Fitting a nanobody to a YCII-related protein

Charged side chains are comfortable in water, and a binder that covers them has to make up for the water it displaces. The site considered here, on a YCII-related domain-containing protein from Actinomycetes, mixes glutamates, an aspartate and a lysine with aromatic and aliphatic groups, so a nanobody must accommodate both kinds of chemistry. All structures and outcomes below are computed predictions, not measurements.

Target sequence: MTDYIVLLFGDTEAWWDTPEEERKAAYDAHGRFTEELERRGHTVIGGAELPRASEARSLAPHATSATDGPWTETAEQLGGYYEVRTDDLDDLMEVCTILSATGDAVEVRRTLSEEESA

Starting nanobody: QVQLVESGGGLVQAGGSLRLSCAASGSSISRYIVGWYRQAPGKQRELVAVIATDGRTYYADSVEGRSTISSDNAKNTVYLQLSSLKPEDTAVYYCNAWVRDPSRPFHADDYWGQGTQVTVSS

Numbering runs sequentially along each chain, without an antibody numbering scheme. The nanobody's CDR1 and CDR2 loops face the target's helical E20 and E21, while CDR3 runs along K24, Y27 and H30 to the strands carrying A48, E49 and Y82. Each step alters the baseline, meaning the best design so far, and every substitution is in the nanobody.

Q: What does F106W/D110G do to the starting design?

A: The model finds it far less likely to bind and cannot place it reliably. Both positions are in CDR3. F106 originally lies against the target's L8, H30, A48, E49, G80 and Y82, while D110 forms a salt bridge with the target's K24, close to the like-charged D28. The larger ring might crowd its site, or glycine might cost a useful charge and loosen the loop. This step cannot separate the two.

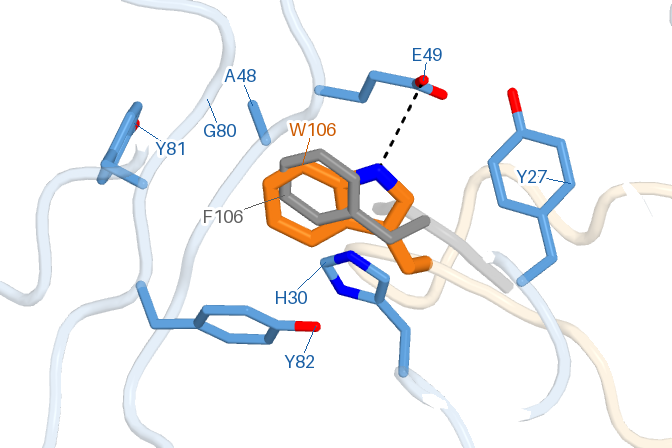
F106W, with the old side chain in gray, the new one in orange and target residues, including Y27, H30, E49 and Y82, in blue. Here and below, any dashes link polar atoms that lie close in one sampled model; only those that persist from model to model count as bonds in the text.

Q: What about T53R in CDR2?

A: Binding becomes more likely, by the model. Threonine only grazes the target's E20, whereas arginine forms a salt bridge with it, and the nanobody's A52 settles against the target's E21. A long, positive side chain seems well suited to this acidic end of the helix. T53R joins the baseline.

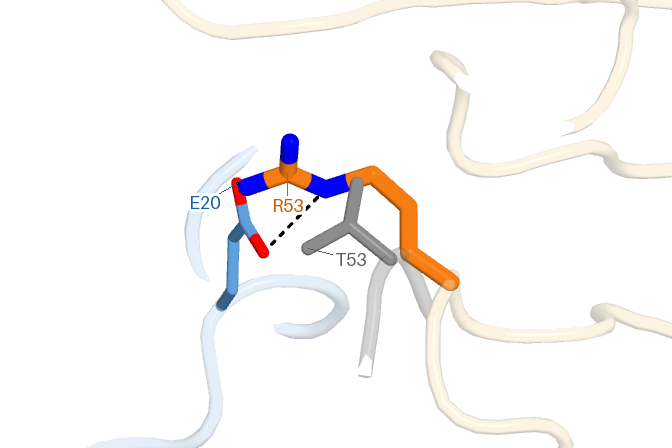
T53R beside the target's E20.

Q: How does A52S/R100Y compare?

A: It is predicted to be less likely to bind. In CDR2, serine keeps little of alanine's contact with the target's E21. In CDR3, tyrosine still touches the target's Y27 but replaces arginine's salt bridge to E49 with a hydrogen bond. The nanobody's A108 gains contact with Y27, yet P105 and the F106 backbone lose their hold on E49, and H107 loses its hydrogen bond to the target's T34. A bulky ring may disturb the loop, though neither substitution is isolated here.

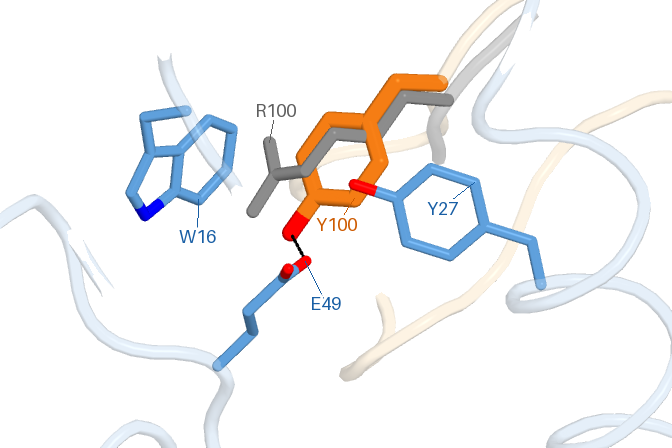
R100Y with the target's W16, Y27 and E49.

Q: And R100A/P105D, both in CDR3?

A: The predicted chance of binding stays about the same. Alanine keeps contact with the target's Y27 without the E49 salt bridge. Proline lies along the target's G47, A48 and E49, while aspartate reaches only G47. The nanobody's A108 again meets Y27, but F106 loses its backbone bond to E49 and H107 leaves T34. The contacts do not explain why these losses cost so little. The baseline stands.

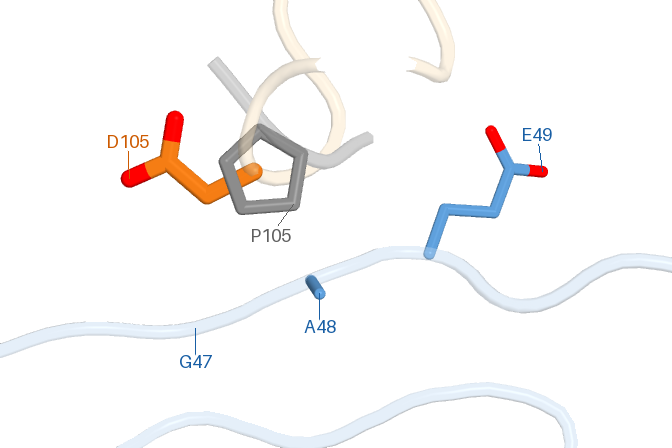
P105D with the target's G47, A48 and E49.

Q: What happens with F106N?

A: The model rates this variant less likely to bind. Asparagine hydrogen-bonds to the target's E49 and touches Y27 and H30, but gives up the ring's contacts with L8, A48, G80 and Y82. Elsewhere, H107 gains the target's G31, while A52 loses E21 and P105 loses E49. A small amide probably cannot replace the nonpolar surface that phenylalanine buries.

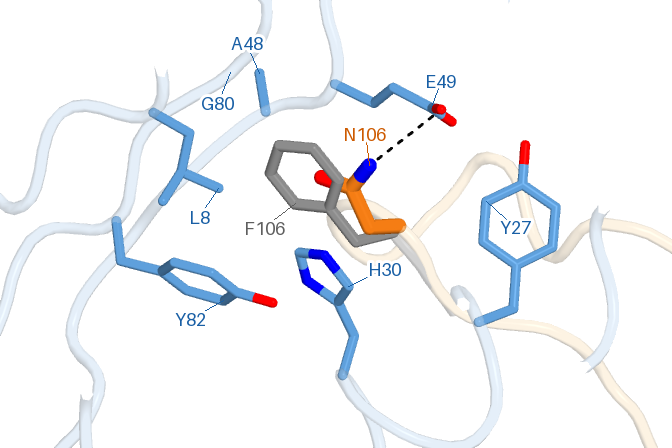
F106N among target residues including L8, H30, E49 and Y82.

Q: Where does A52S/A108I lead?

A: To a design that is more likely to bind, according to the model. Serine rests against the target's E21 just as alanine does. The larger change is in CDR3, where A108 only brushes the target's Y27 but isoleucine nestles against both Y27 and K24, although F106 loses its backbone bond to E49. Isoleucine plausibly suits the tyrosine ring and lysine's hydrocarbon stem, but this step alone cannot divide the credit. Both substitutions carry forward.

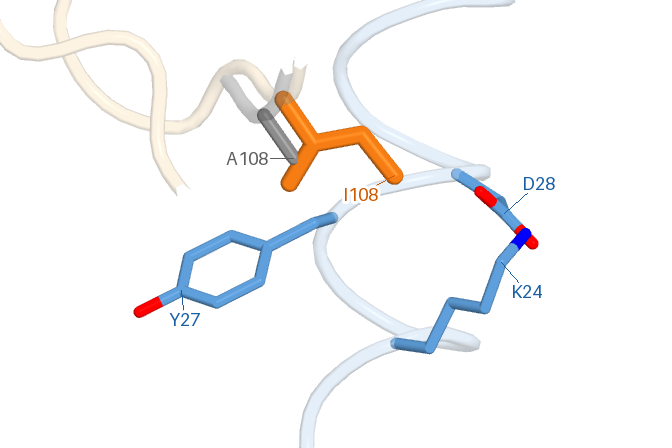
A108I with the target's K24, Y27 and D28.

Q: Does N96D, at the base of CDR3, make a difference?

A: By the model, binding is about as likely as before. Asparagine has only a glancing contact with the target's K24, and aspartate turns it into a salt bridge. The nanobody's D110 already pairs with that lysine, so another acid may add too little to outweigh the cost of shedding water. N96 stays.

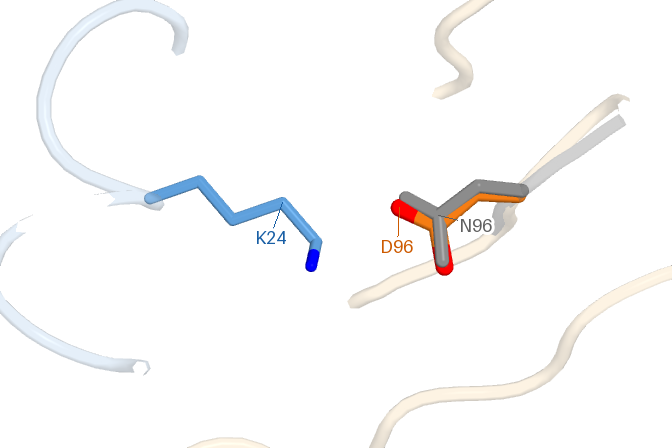
N96D beside the target's K24.

Q: What is the effect of Y58G in CDR2?

A: The nanobody is now predicted to be more likely to bind. In the starting design, Y58 hydrogen-bonds to the target's E21, but in the current baseline it merely skims E22. Glycine makes no lasting contact, so the contacts do not explain the gain. Removing a little-used ring or freeing the backbone might help the loop settle. Y58G enters the baseline.

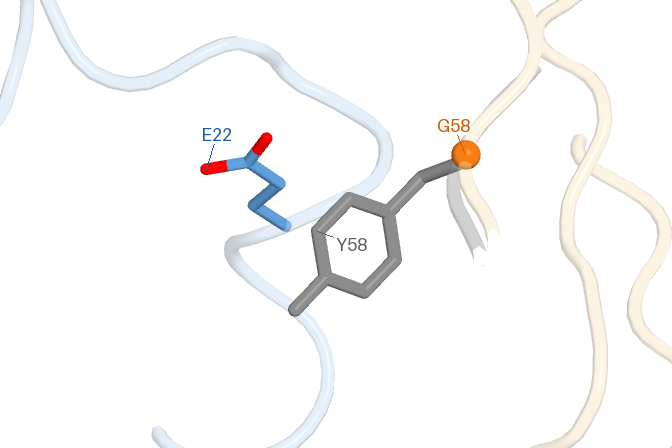
Y58G near the target's E22.

Q: How does F106W fare on its own?

A: The model sees essentially no change in the likelihood of binding. Tryptophan keeps phenylalanine's target contacts, adds Y27 and restores the backbone hydrogen bond to E49. The site appears to accept a larger ring without rewarding it, and F106 stays. This casts suspicion on D110G in the first step, although the baseline has since changed and D110G is never tried alone.

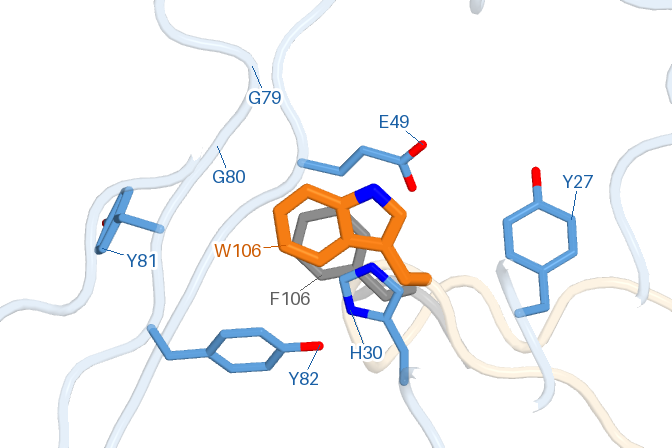
F106W with target residues including Y27, H30, E49 and Y82.

Q: What about N96Y?

A: Predicted binding becomes less likely. Where asparagine hardly reaches the target's K24, tyrosine presses against it and forms a hydrogen bond. However, the nanobody's D110 loses its salt bridge to K24, and S52 and R56 lose close contact with the target's E21, while H107 gains G31. Unlike aspartate, the large ring seems to make its new contact at the expense of existing ones.

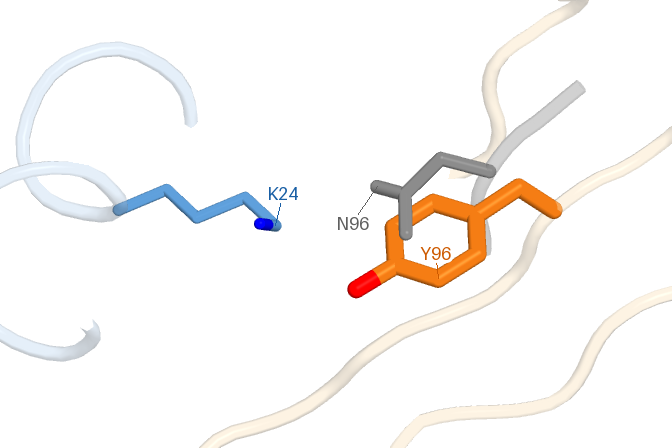
N96Y beside the target's K24.

Q: What does R31T in CDR1 do?

A: It leaves the modelled odds of binding about level. Neither arginine nor threonine has a consistent contact with the target. Positive charge near an acidic site presumably counts for little unless it reaches a partner. The baseline keeps R31.

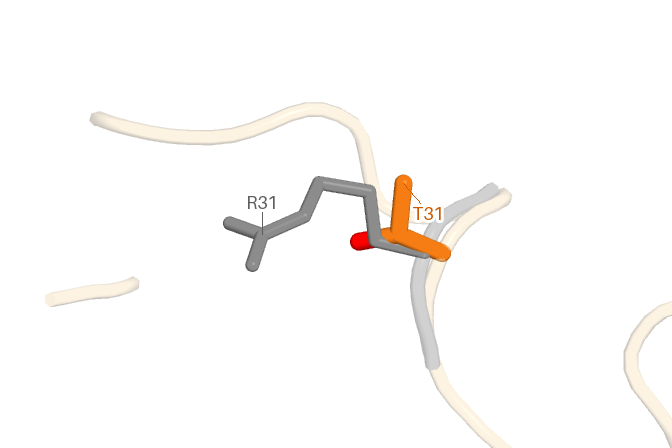
R31T, with no target residue close enough to be drawn.

Q: What happens with W98R in CDR3?

A: This variant is far less likely to bind, by the model, which finds no dependable arrangement for the complex. Tryptophan spreads across the target's E20, E21, K24 and Y27. Although arginine could in principle pair with the glutamates, it lacks that broad ring and would bring positive charge near K24. This part of the helix appears to need a large, flat cover.

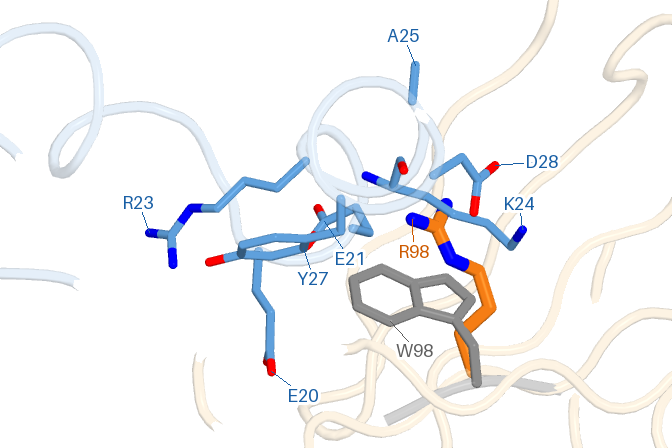
W98R laid onto the earlier design's pose, with target residues including E20, E21, K24 and Y27.

Q: How does F106Q compare with the baseline?

A: It comes out less likely to bind in the model. Glutamine touches the target's Y27, H30 and E49 and hydrogen-bonds to the A48 backbone, but loses phenylalanine's contacts with L8, G80 and Y82. The neighboring P105 picks up Y82, and H107 picks up G31, without making good the loss. With both amides falling short and tryptophan holding level, position 106 seems to call for a large, mostly nonpolar ring.

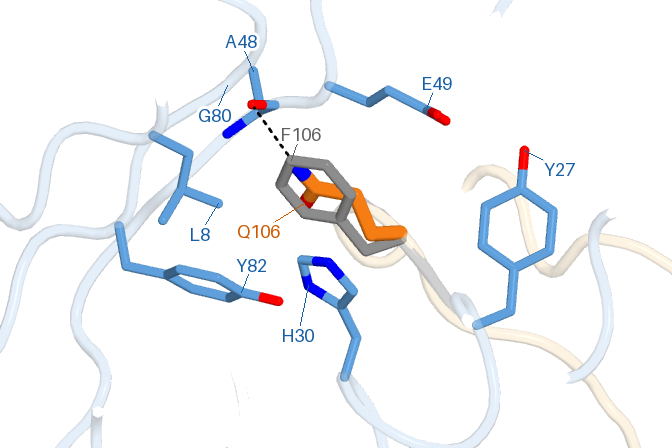
F106Q with target residues including L8, H30, A48 and Y82.

Q: What follows from I108A, restoring the original residue?

A: The model judges binding far less likely. Alanine still touches the target's Y27 but no longer reaches K24, and a new contact between the nanobody's W98 and the target's R23 does not compensate. Because S52 remains, this isolates position 108 and suggests that isoleucine drove the earlier gain from A52S/A108I.

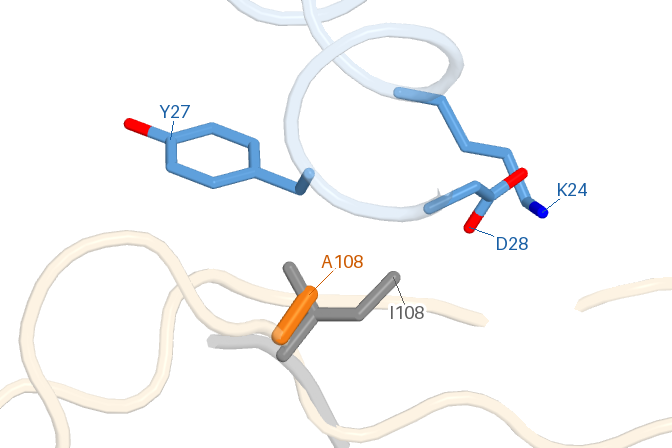
I108A with the target's K24, Y27 and D28.

Q: And R100V?

A: The design is predicted to be about as likely to bind as the baseline. Valine keeps contact with the target's Y27 while dropping arginine's hydrogen bond to it and the salt bridge to E49. Together with R100A/P105D, this suggests that the salt bridge is dispensable, and that its loss is unlikely to explain the result of A52S/R100Y. R100 is retained.

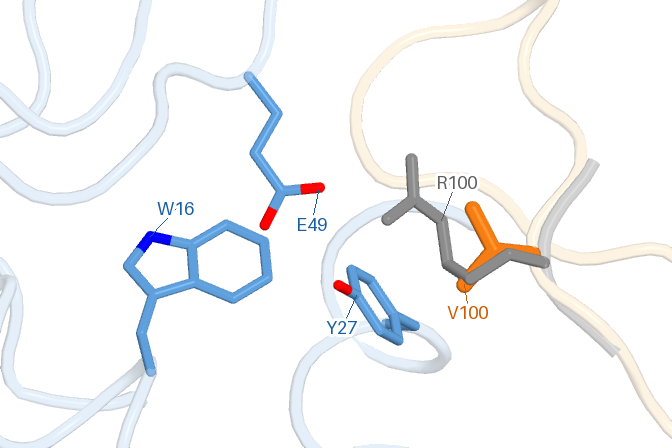
R100V with the target's W16, Y27 and E49.

Q: What does I108P do?

A: It makes binding far less likely, by the model. Like alanine, proline keeps the target's Y27 and loses K24. The nanobody's F106 gains contact with Y27, but S52 and R56 slip from the target's E21. Proline may also constrain the loop, though the simplest explanation for both replacements is that they lack isoleucine's reach.

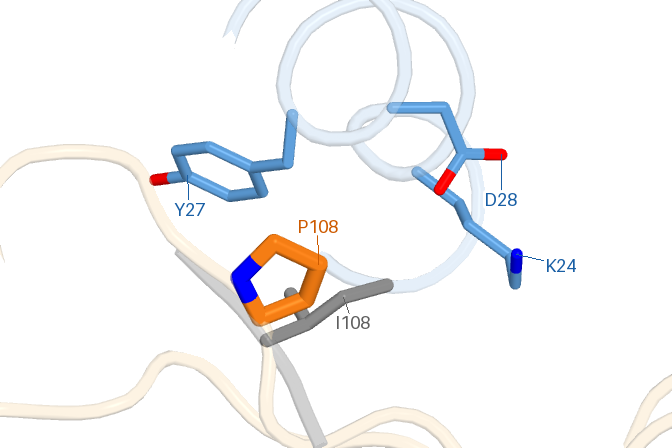
I108P with the target's K24, Y27 and D28.

The best design overall carries A52S/T53R/Y58G/A108I. The model places it confidently and rates it far more likely to bind than the starting nanobody.

Final nanobody: QVQLVESGGGLVQAGGSLRLSCAASGSSISRYIVGWYRQAPGKQRELVAVISRDGRTGYADSVEGRSTISSDNAKNTVYLQLSSLKPEDTAVYYCNAWVRDPSRPFHIDDYWGQGTQVTVSS

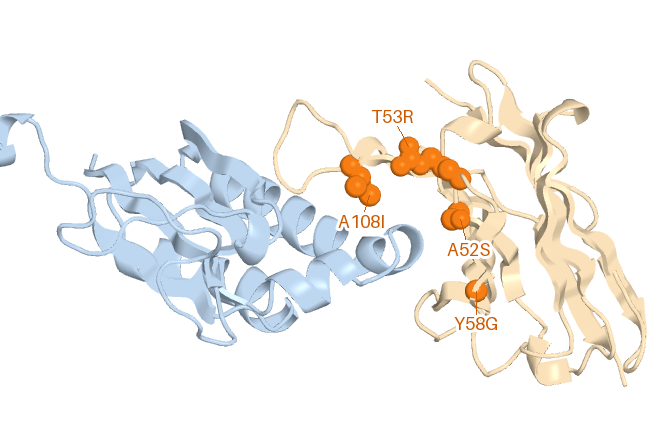
The final complex, with the target in pale blue, the nanobody in pale orange and side chains that differ from the start as orange spheres.

The predictions favor a binder with large nonpolar side chains at the center of this site. That means tryptophan at 98 across the target's E20, E21, K24 and Y27, isoleucine at 108 spanning K24 and Y27, and phenylalanine or tryptophan at 106 against L8, H30 and Y82. Around them, the model favors arginine at 53 opposite E20 and, for less clear reasons, glycine over tyrosine at 58. The nanobody's D110 looks worth keeping opposite K24, on indirect evidence. I33, V50 and R56 at the target's E21, and H107 at H30 and T34, also contribute contacts but are never varied.

The predictions argue against arginine at 98, amides at 106, alanine or proline at 108, and tyrosine at 96. Position 31 tolerates threonine, and position 100 tolerates valine. Apart from the pairing with E20, adding a salt bridge or hydrogen bond brings no predicted gain, so the model favors keeping the nonpolar center well covered over trading it for polar contacts.